# Mutating a minibinder against a TonB C-terminal domain-containing protein

The target was a TonB C-terminal domain-containing protein from Chitinophagaceae.

Target sequence: MQLVAQRKIRTLFFLLMLAGGGTAFAQQNDSVYVRVDSFPLNTGDLAFNAALDDPGFTVCNSKIVFQYYNTGSYYKQHKREIEHYFKNSYKPVVDPAGGNGYLTIRFIINCSGQTGRFRVYELNTQYQPVKFDPRIASRLLKLTKELRGWQPAVYKDKNYDSYQYITFKLNKGGIACVLP

Starting binder sequence: SKDAEILMKRLKKKVKEGNFDLLGVIIRIFANPPDDASKEDIQKRKDFVLKHKDFFFKYGFEDQYNSVVNL

Computed backbone of the complex, before any changes:
């Protein structure tokens, strides 16, 4: 389950107004729901950071941002397409001494399907923080920023913002697989 | 294992500092193994979360914990 620290299910559909919207749990919807106590907002927050973020990207309602697992299985439905995109487009950084592990990009898909607030987390094969060759992150981040066709989270016929994650399993600087 | 203990110690340290980002990334990776993950890898992920159930529940990762247990 994922994702759910912020919304089972399959995207891209649509769930919860959550705190603001009425909430509650009200809505154990098939597609999307919010679990008020399942994930602290602080761990979900992607606050604006002027050093990192495009100031033109806006969050539609910062009090109601869905976790991808609450918006259904949107990413899982498109897994093969997304994996093909990255594998075809990414020019590997050959790094035989490093570049093994996991690179996760976390970001927001806003209520208009635009993406922003990207954050990169790099882990070795023992799941400890590391720094890979910075060209790995920069190339994957650029491709992630260029990916289009994201569907906004939908709940009770309204569009909302949602958190999304893409994890790249890396082998010597190349993509072994893309995880949901 | 020693790697698992180091990971848990780091997770505990980060959450004590009010930073849940690493925890969120880790449990998500564990819940979504590669298609070719070995049975041994799957069991290591299960063992890890089973050993530390109270921690995952305390910090609101019950659903992800259950996803890992049910791999």
């Amino acid at each position: 389950m994922q994702l759910v620290a912020q919304r089972k299910i399959r995207t891209l559909f649509f769930l919860l107004m959550l705190a603001g919207g009425g909430t509650a749990f009200a809505q154990q919807n098939d597609s999307v729901y919010v679990r008020v106590d399942s994930f602290p907002l602080n761990t979900g927050d992607l606050a604006f950071n002027a050093a990192l973020d495009d100031p033109g990207f806006t969050v539609c309602n910062s009090k109601i941002v869905f976790q991808y697992y609450n918006t259904g299985s949107y990413y899982k439905q498109h897994k093969r397409e997304i994996e093909h995109y990255f594998k075809n487009s990414y020019k590997p950084v050959v790094d035989p001494a490093g570049g093994n592990g996991y690179l996760t990009i976390r970001f927001i898909i806003n209520c208009s399907g635009q993406t922003g607030r990207f954050r990169v987390y790099e882990l070795n094969t023992q799941y400890q923080p590391v720094k890979f060759d910075p060209r790995i992150a920069s190339r994957l981040l650029k491709l992630t920023k260029e990916l289009r066709g994201w569907q906004p989270a939908v709940y009770k016929d309204k569009n909302y913002d949602s958190y999304q994650y893409i994890t790249f399993k890396l082998n010597k600087g190349g993509i072994a697989c893309v995880l949901p | 294992s020693k790697d698992a203990e180091i990971l848990m110690k780091r997770l505990k340290k980060k959450v004590k500092e009010g930073n849940f980002d690493l925890l969120g990334v880790i449990i998500r990776i564990f819940a979504n193994p590669p298609d070719d993950a070995s049975k041994e890898d799957i069991q290591k992920r299960k063992d890890f979360v089973l050993k530390h159930k109270d921690f995952f529940f305390k910090y609101g990762f019950e659903d992800q914990y259950n996803s890992v247990v049910n791999l």

All structures and binding effects described here were predicted by computation, and none was measured.

## Design 1: Q64Y

Q64Y made a better predicted binder and became the working design. On binder helix 4, both glutamine and tyrosine only grazed target Y69, so the local contact did not explain the gain. The binder shifted, however, and its R10 exchanged a hydrogen bond to target Q128 for one to the backbone of Q126. The benefit may have come from this reseating.

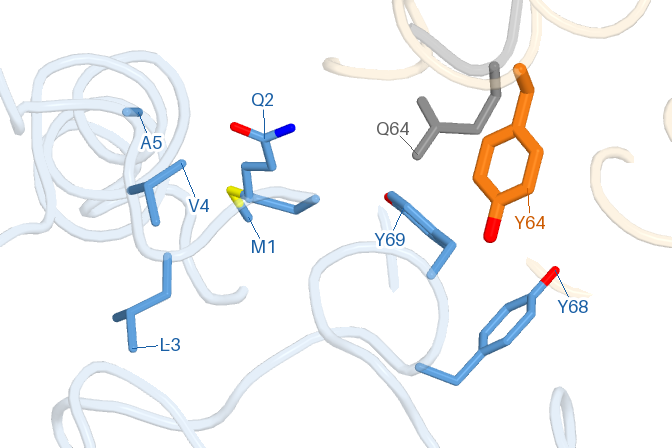
Q64Y near target Y68 and Y69, with the old side chain in gray, the new one in orange and target residues in blue. These views use one predicted model apiece and draw its polar contacts as dashes; the text goes by what most predictions agree on, which may be fewer bonds.

## Design 2: R10K

R10K scored far below the working design. The arginine, on binder helix 1, had hydrogen-bonded to the backbone of target Q126 and rested against Q128; with lysine, the binder could not be placed reliably. Since the positive charge was retained, the site probably depended on arginine's longer reach and flat, hydrogen-bonding guanidinium group.

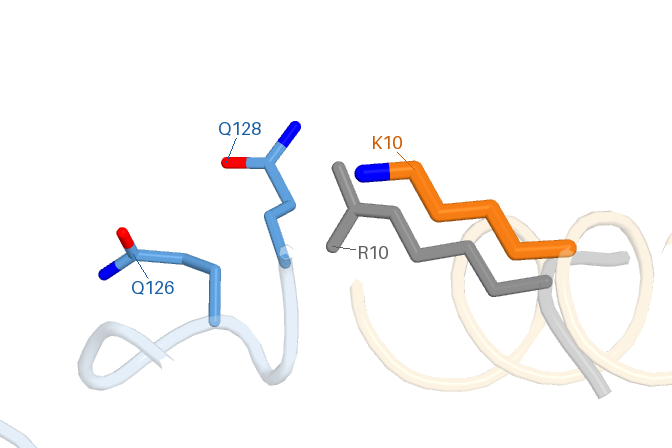
R10K laid onto the earlier design's pose, beside target Q126 and Q128.

## Design 3: K14Y+V25I

With K14Y+V25I, predicted affinity increased, and both mutations were carried forward. On binder helix 1, K14 had only brushed target P129, whereas Y14 hydrogen-bonded to the backbone of target Y127. On helix 2, isoleucine kept valine's contacts with target T104 and Y121 while offering more nonpolar surface. The pose also moved, bringing binder I6 against target Q126 and binder D35 into a salt bridge with target K79. Either mutation, or both, could have been responsible.

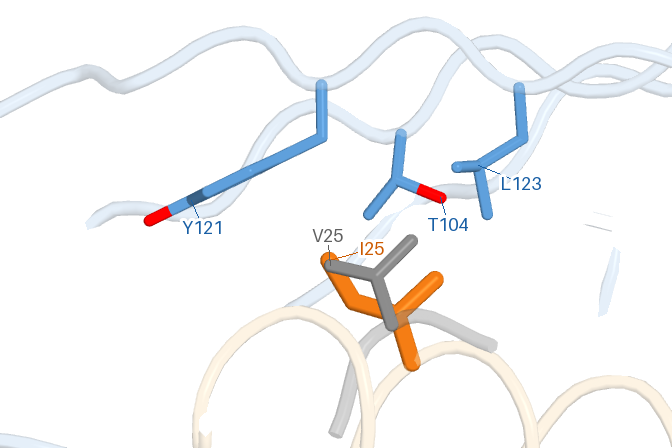
V25I with target T104, Y121 and L123.

## Design 4: P34D

P34D was predicted to weaken binding and was dropped. The proline, in the loop after binder helix 2, had sat against target C177. Aspartate instead formed a salt bridge with target K169, but the binder shifted, losing the bridge from its D35 to target K79 and a hydrogen bond from its Y64 to target Y69. The new ion pair apparently did not repay the loss of proline's nonpolar contact or its restraint on the loop.

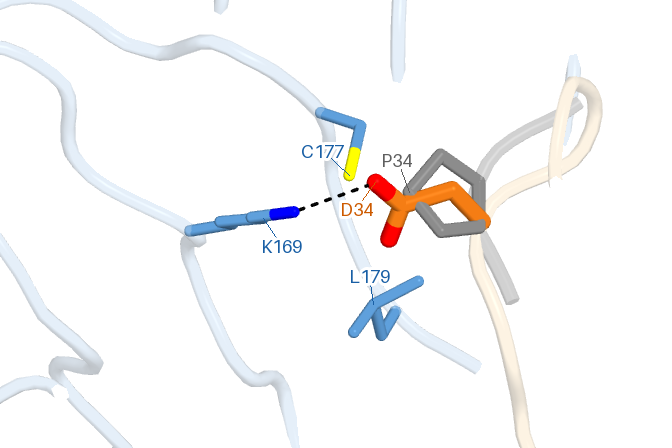
P34D with target K169, C177 and L179.

## Design 5: F61Y+V69L

F61Y+V69L scored about level with the working design and was not adopted. Both positions lay on binder helix 4. The ring at 61 moved from target F39 to N42, while residue 69 had no lasting partner in either form. Binder Y64 lost its hydrogen bond and packing with target Y69 at no evident cost, suggesting that this contact was dispensable.

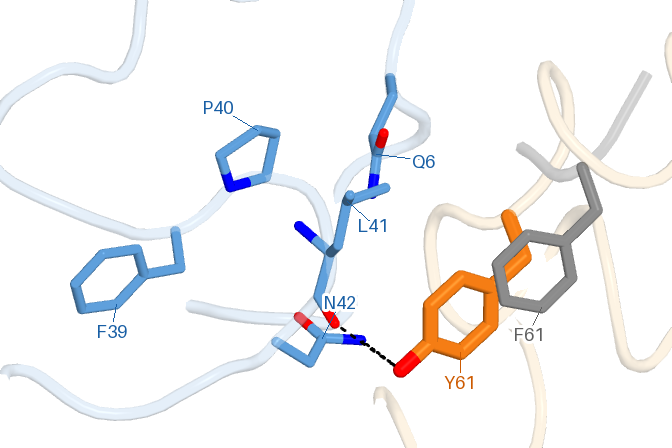
F61Y near target F39, P40, L41 and N42.

## Design 6: D21E+R28E+P33R

D21E+R28E+P33R was a far poorer predicted binder. On binder helix 2, E21 kept the hydrogen bond to target Y121 but lost aspartate's salt bridge to R106. E28 still lay against target Y165 but lacked arginine's contact with Y69. In the loop, residue 33 remained at the edge of target L179, while neighbouring binder P34 left target C177. A poorly fitting longer acid or a loosened loop could have contributed, but the effects could not be separated.

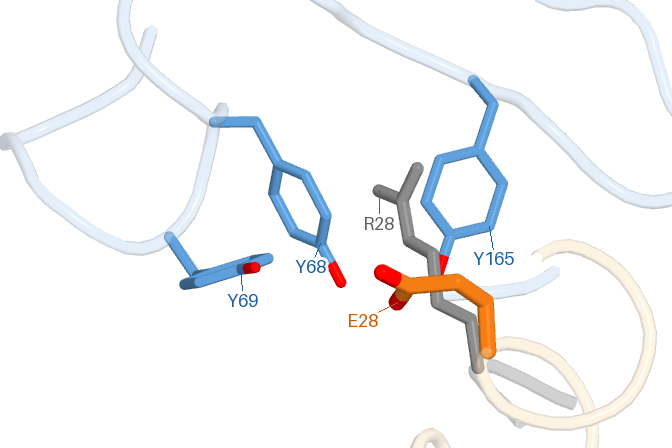
R28E with target Y68, Y69 and Y165.

## Design 7: N32I+D35Q+G60L

N32I+D35Q+G60L sharply decreased predicted affinity. All three were binder loop positions. Residue 32 stayed against target P180, neutral Q35 gave up the salt bridge to target K79, and L60 merely skimmed target N42 where glycine had skimmed S38 and F39. The pose shifted, and binder P34 again parted from target C177. Glycine and asparagine allow backbone angles that leucine and isoleucine resist, so loop strain was one possible cause.

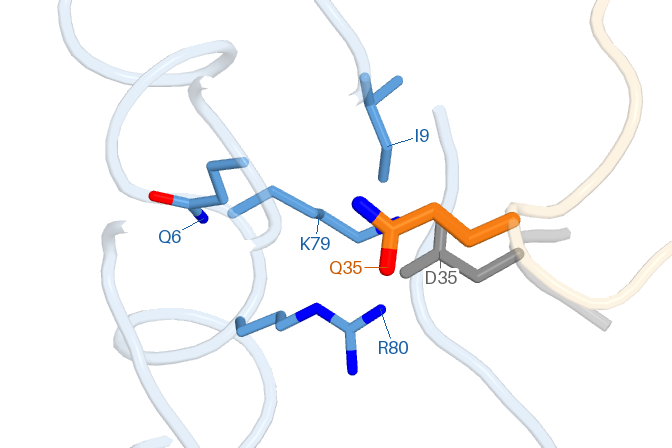
D35Q near target K79 and R80, with the old binder laid onto the new pose.

## Design 8: G24Y+I25A+I26L

G24Y+I25A+I26L left predicted affinity essentially unchanged, and the working design stood. Along binder helix 2, Y24 settled against target T43, where glycine had only approached N42. A25 lost target Y121 and scarcely reached T104, while L26 preserved the contact with target Y127. The added ring may have offset the surface lost at 25, although neither change was tested alone.

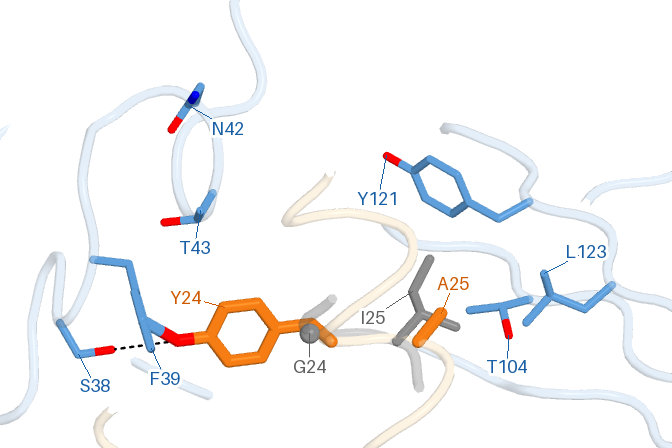
G24Y and I25A with target N42, T43, T104 and Y121.

## Design 9: L7I+I29V+Y59P

L7I+I29V+Y59P was much less likely to bind, by the model. Binder residue 7 still met target Y127, and V29 kept target Y102 while trading T167 for Y127 and L179. P59 lost tyrosine's faint contact with target S38 and F39. As the binder moved, its loop let go of target C177 and K79. Proline lacks the amide hydrogen that a helix uses, so distortion of binder helix 3 was a plausible, though unproven, explanation.

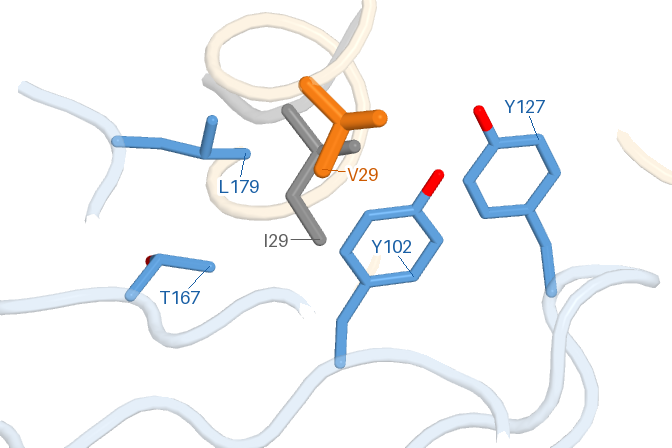
I29V among target Y102, Y127, T167 and L179.

## Design 10: Y14A+G24V+P33M

Y14A+G24V+P33M was predicted to weaken binding greatly. Alanine at binder position 14 removed the hydrogen bond to the backbone of target Y127, and neither V24 nor M33 kept even the marginal contacts of its predecessor. In the altered pose, binder R28 gained a hydrogen bond to the backbone of target P180, but binder P34 lost target C177. The result fitted a useful role for Y14, although this was also another poor design lacking P33.

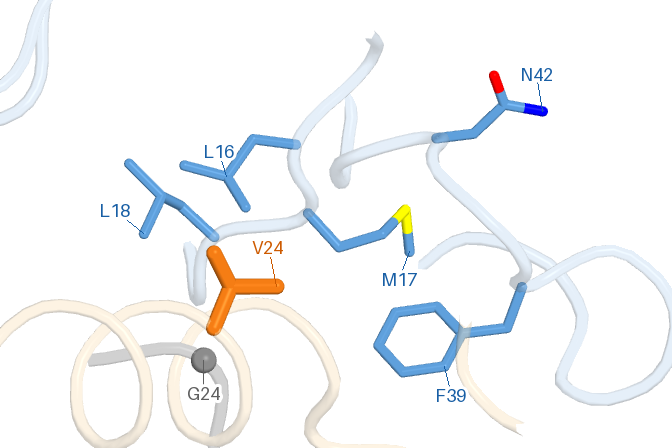
G24V near target L16, M17, L18, F39 and N42.

## Design 11: D3E+K39E

D3E+K39E made no appreciable difference to predicted binding and was not kept. Neither binder position, on helices 1 and 3 respectively, engaged the target consistently before or after mutation, which probably explained why even a charge reversal was tolerated. Binder F61 slipped away from target F39 without an apparent penalty.

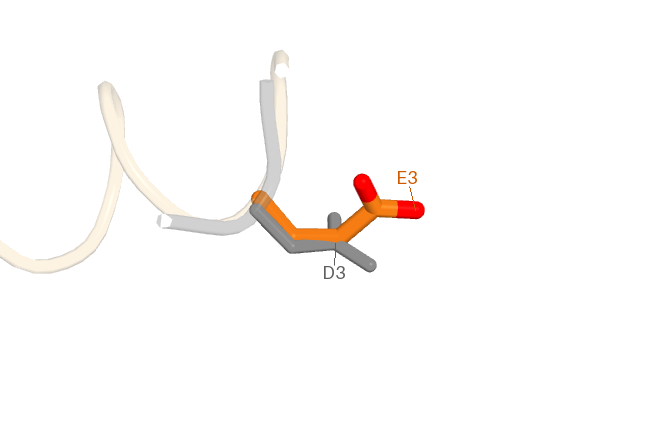
D3E, with no target residue near enough to draw.

## Design 12: V15A

V15A scored about the same as the working design, which was retained. Neither side chain at this position on binder helix 1 held a contact with the target. The pose nevertheless moved: binder F61 switched from target F39 to N42, and binder Y64 lost its hydrogen bond to target Y69. Once more, the contacts of helix 4 seemed to matter little.

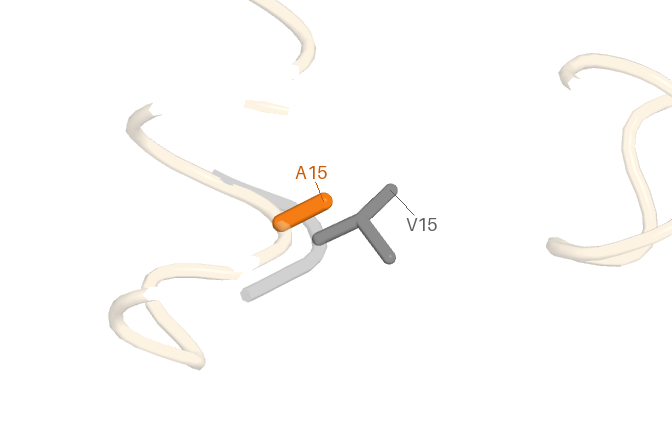
V15A, with no target residue within drawing distance.

## Design 13: D3E+F30V+F61Y

D3E+F30V+F61Y scored above the working design and replaced it. None of the new side chains made a persistent target contact, and residue 61 actually lost target F39. The binder did shift, seating its I29 against target Y127, so the gain was probably indirect. D3E and F61Y had each appeared in a neutral design, which made F30V on helix 2 a candidate, but a joint effect remained possible.

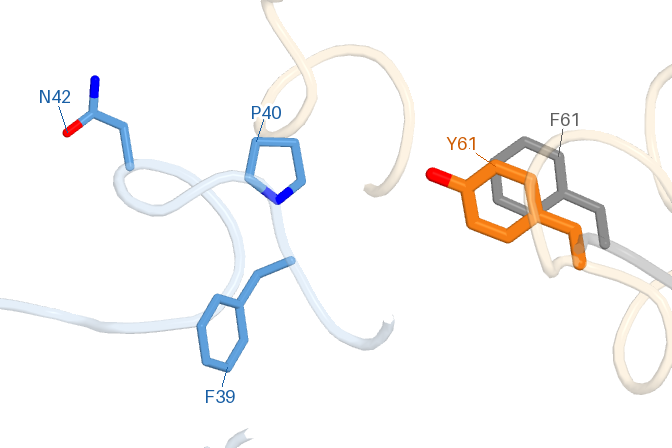
F61Y near target F39, P40 and N42.

## Design 14: F20Q

With F20Q, predicted affinity held roughly steady, and the mutation was not carried forward. Phenylalanine, near the start of binder helix 2, had only grazed target T43. Glutamine, in a shifted pose, lay against target F39, P40 and T43. The broader contact brought no gain, perhaps because it partly buried a polar amide without supplying a hydrogen bond.

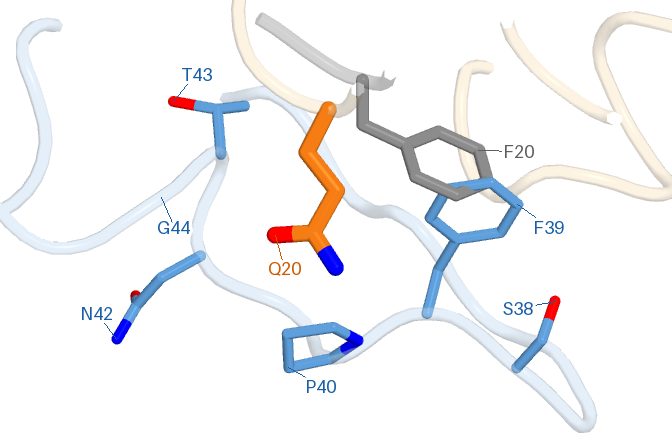
F20Q with target F39, P40, N42 and T43.

## Design 15: I29Y+D63T

I29Y+D63T produced a much poorer predicted binder. On binder helix 2, Y29 met target Y102 and Y127 just as isoleucine had. On helix 4, T63 hydrogen-bonded to target Y69, where aspartate had lacked a partner. The shifted pose even moved binder R28 away from the like charge of target R106. These contacts did not explain the decline; one possibility was that tyrosine was too bulky for the space isoleucine had filled.

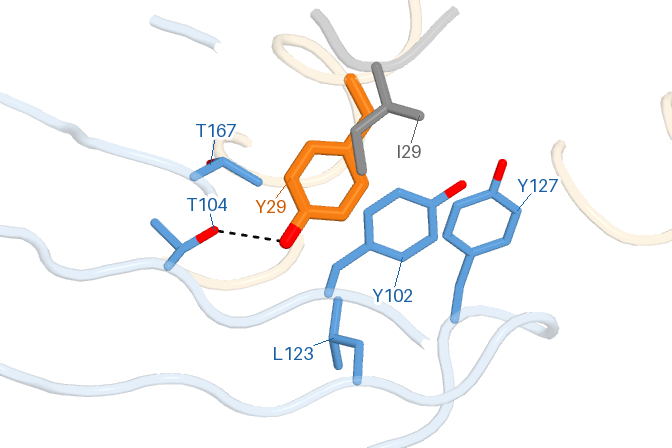
I29Y among target Y102, T104, L123, Y127 and T167.

## Design 16: F20T+I26E+D35Y

For F20T+I26E+D35Y, predicted affinity decreased steeply. Binder T20 rested on target T43, and Y35 replaced an unfavorable approach of aspartate to target E83 with a packing contact. E26, however, kept target Y127 but lost L123, and the binder's I6, L7 and R10 lost interactions with target Q126 and Y127. Placing a carboxylate against that nonpolar patch seemed the likeliest cause, although it was not isolated.

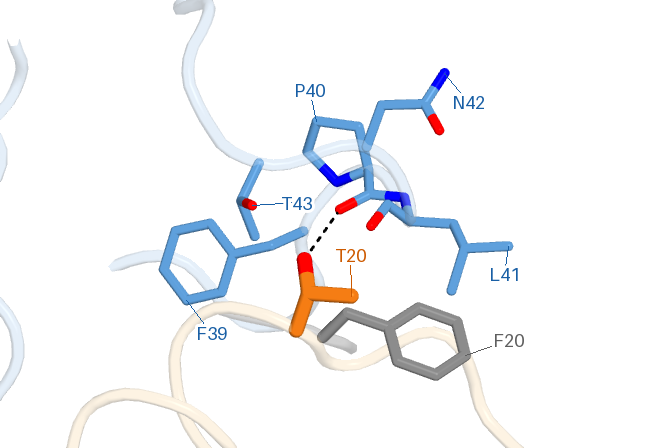
F20T near target F39, N42 and T43.

## The final design and what the target favored

The best design was design 13, which carried D3E+K14Y+V25I+F30V+F61Y+Q64Y. It was a far better predicted binder than the starting sequence, and its interface was modelled with confidence.

Final binder sequence: SKEAEILMKRLKKYVKEGNFDLLGIIIRIVANPPDDASKEDIQKRKDFVLKHKDFFFKYGYEDYYNSVVNL

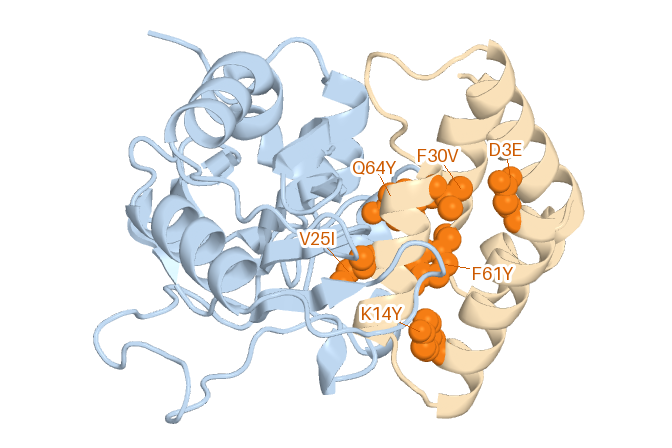
The final complex, with the target in pale blue, the binder in pale orange and side chains that differ from the start as orange spheres.

The predictions favored a binder whose helix 1 gripped the target's Q126 to Q128 loop. Binder I6 and L7 supplied nonpolar surface, while R10 and Y14 hydrogen-bonded to the loop's backbone. Arginine at 10 was the clearest requirement, since even lysine alone was far poorer.

On helix 2, they favored aliphatic side chains at binder positions 22, 25, 26 and 29, covering target Y102, T104, Y121, L123 and Y127. Beside these, the short acid of binder D21 paired with target R106 and Y121, and binder R28 lay against target Y165. In the following loop, the predictions preferred binder P34 against target C177, and every design that lost this contact scored lower. Binder positions 3, 15, 20, 39, 61 and 69 each tolerated a substitution, and tyrosine at 64 helped even though its hydrogen bond appeared optional.

With less certainty, because the mutations came in groups, the predictions argued against a charge at binder position 26, a large ring at 29, an acid at 28, replacing P33 and putting proline into helix 3. New contacts at the rim did not rescue designs that disturbed the central helices or the loop.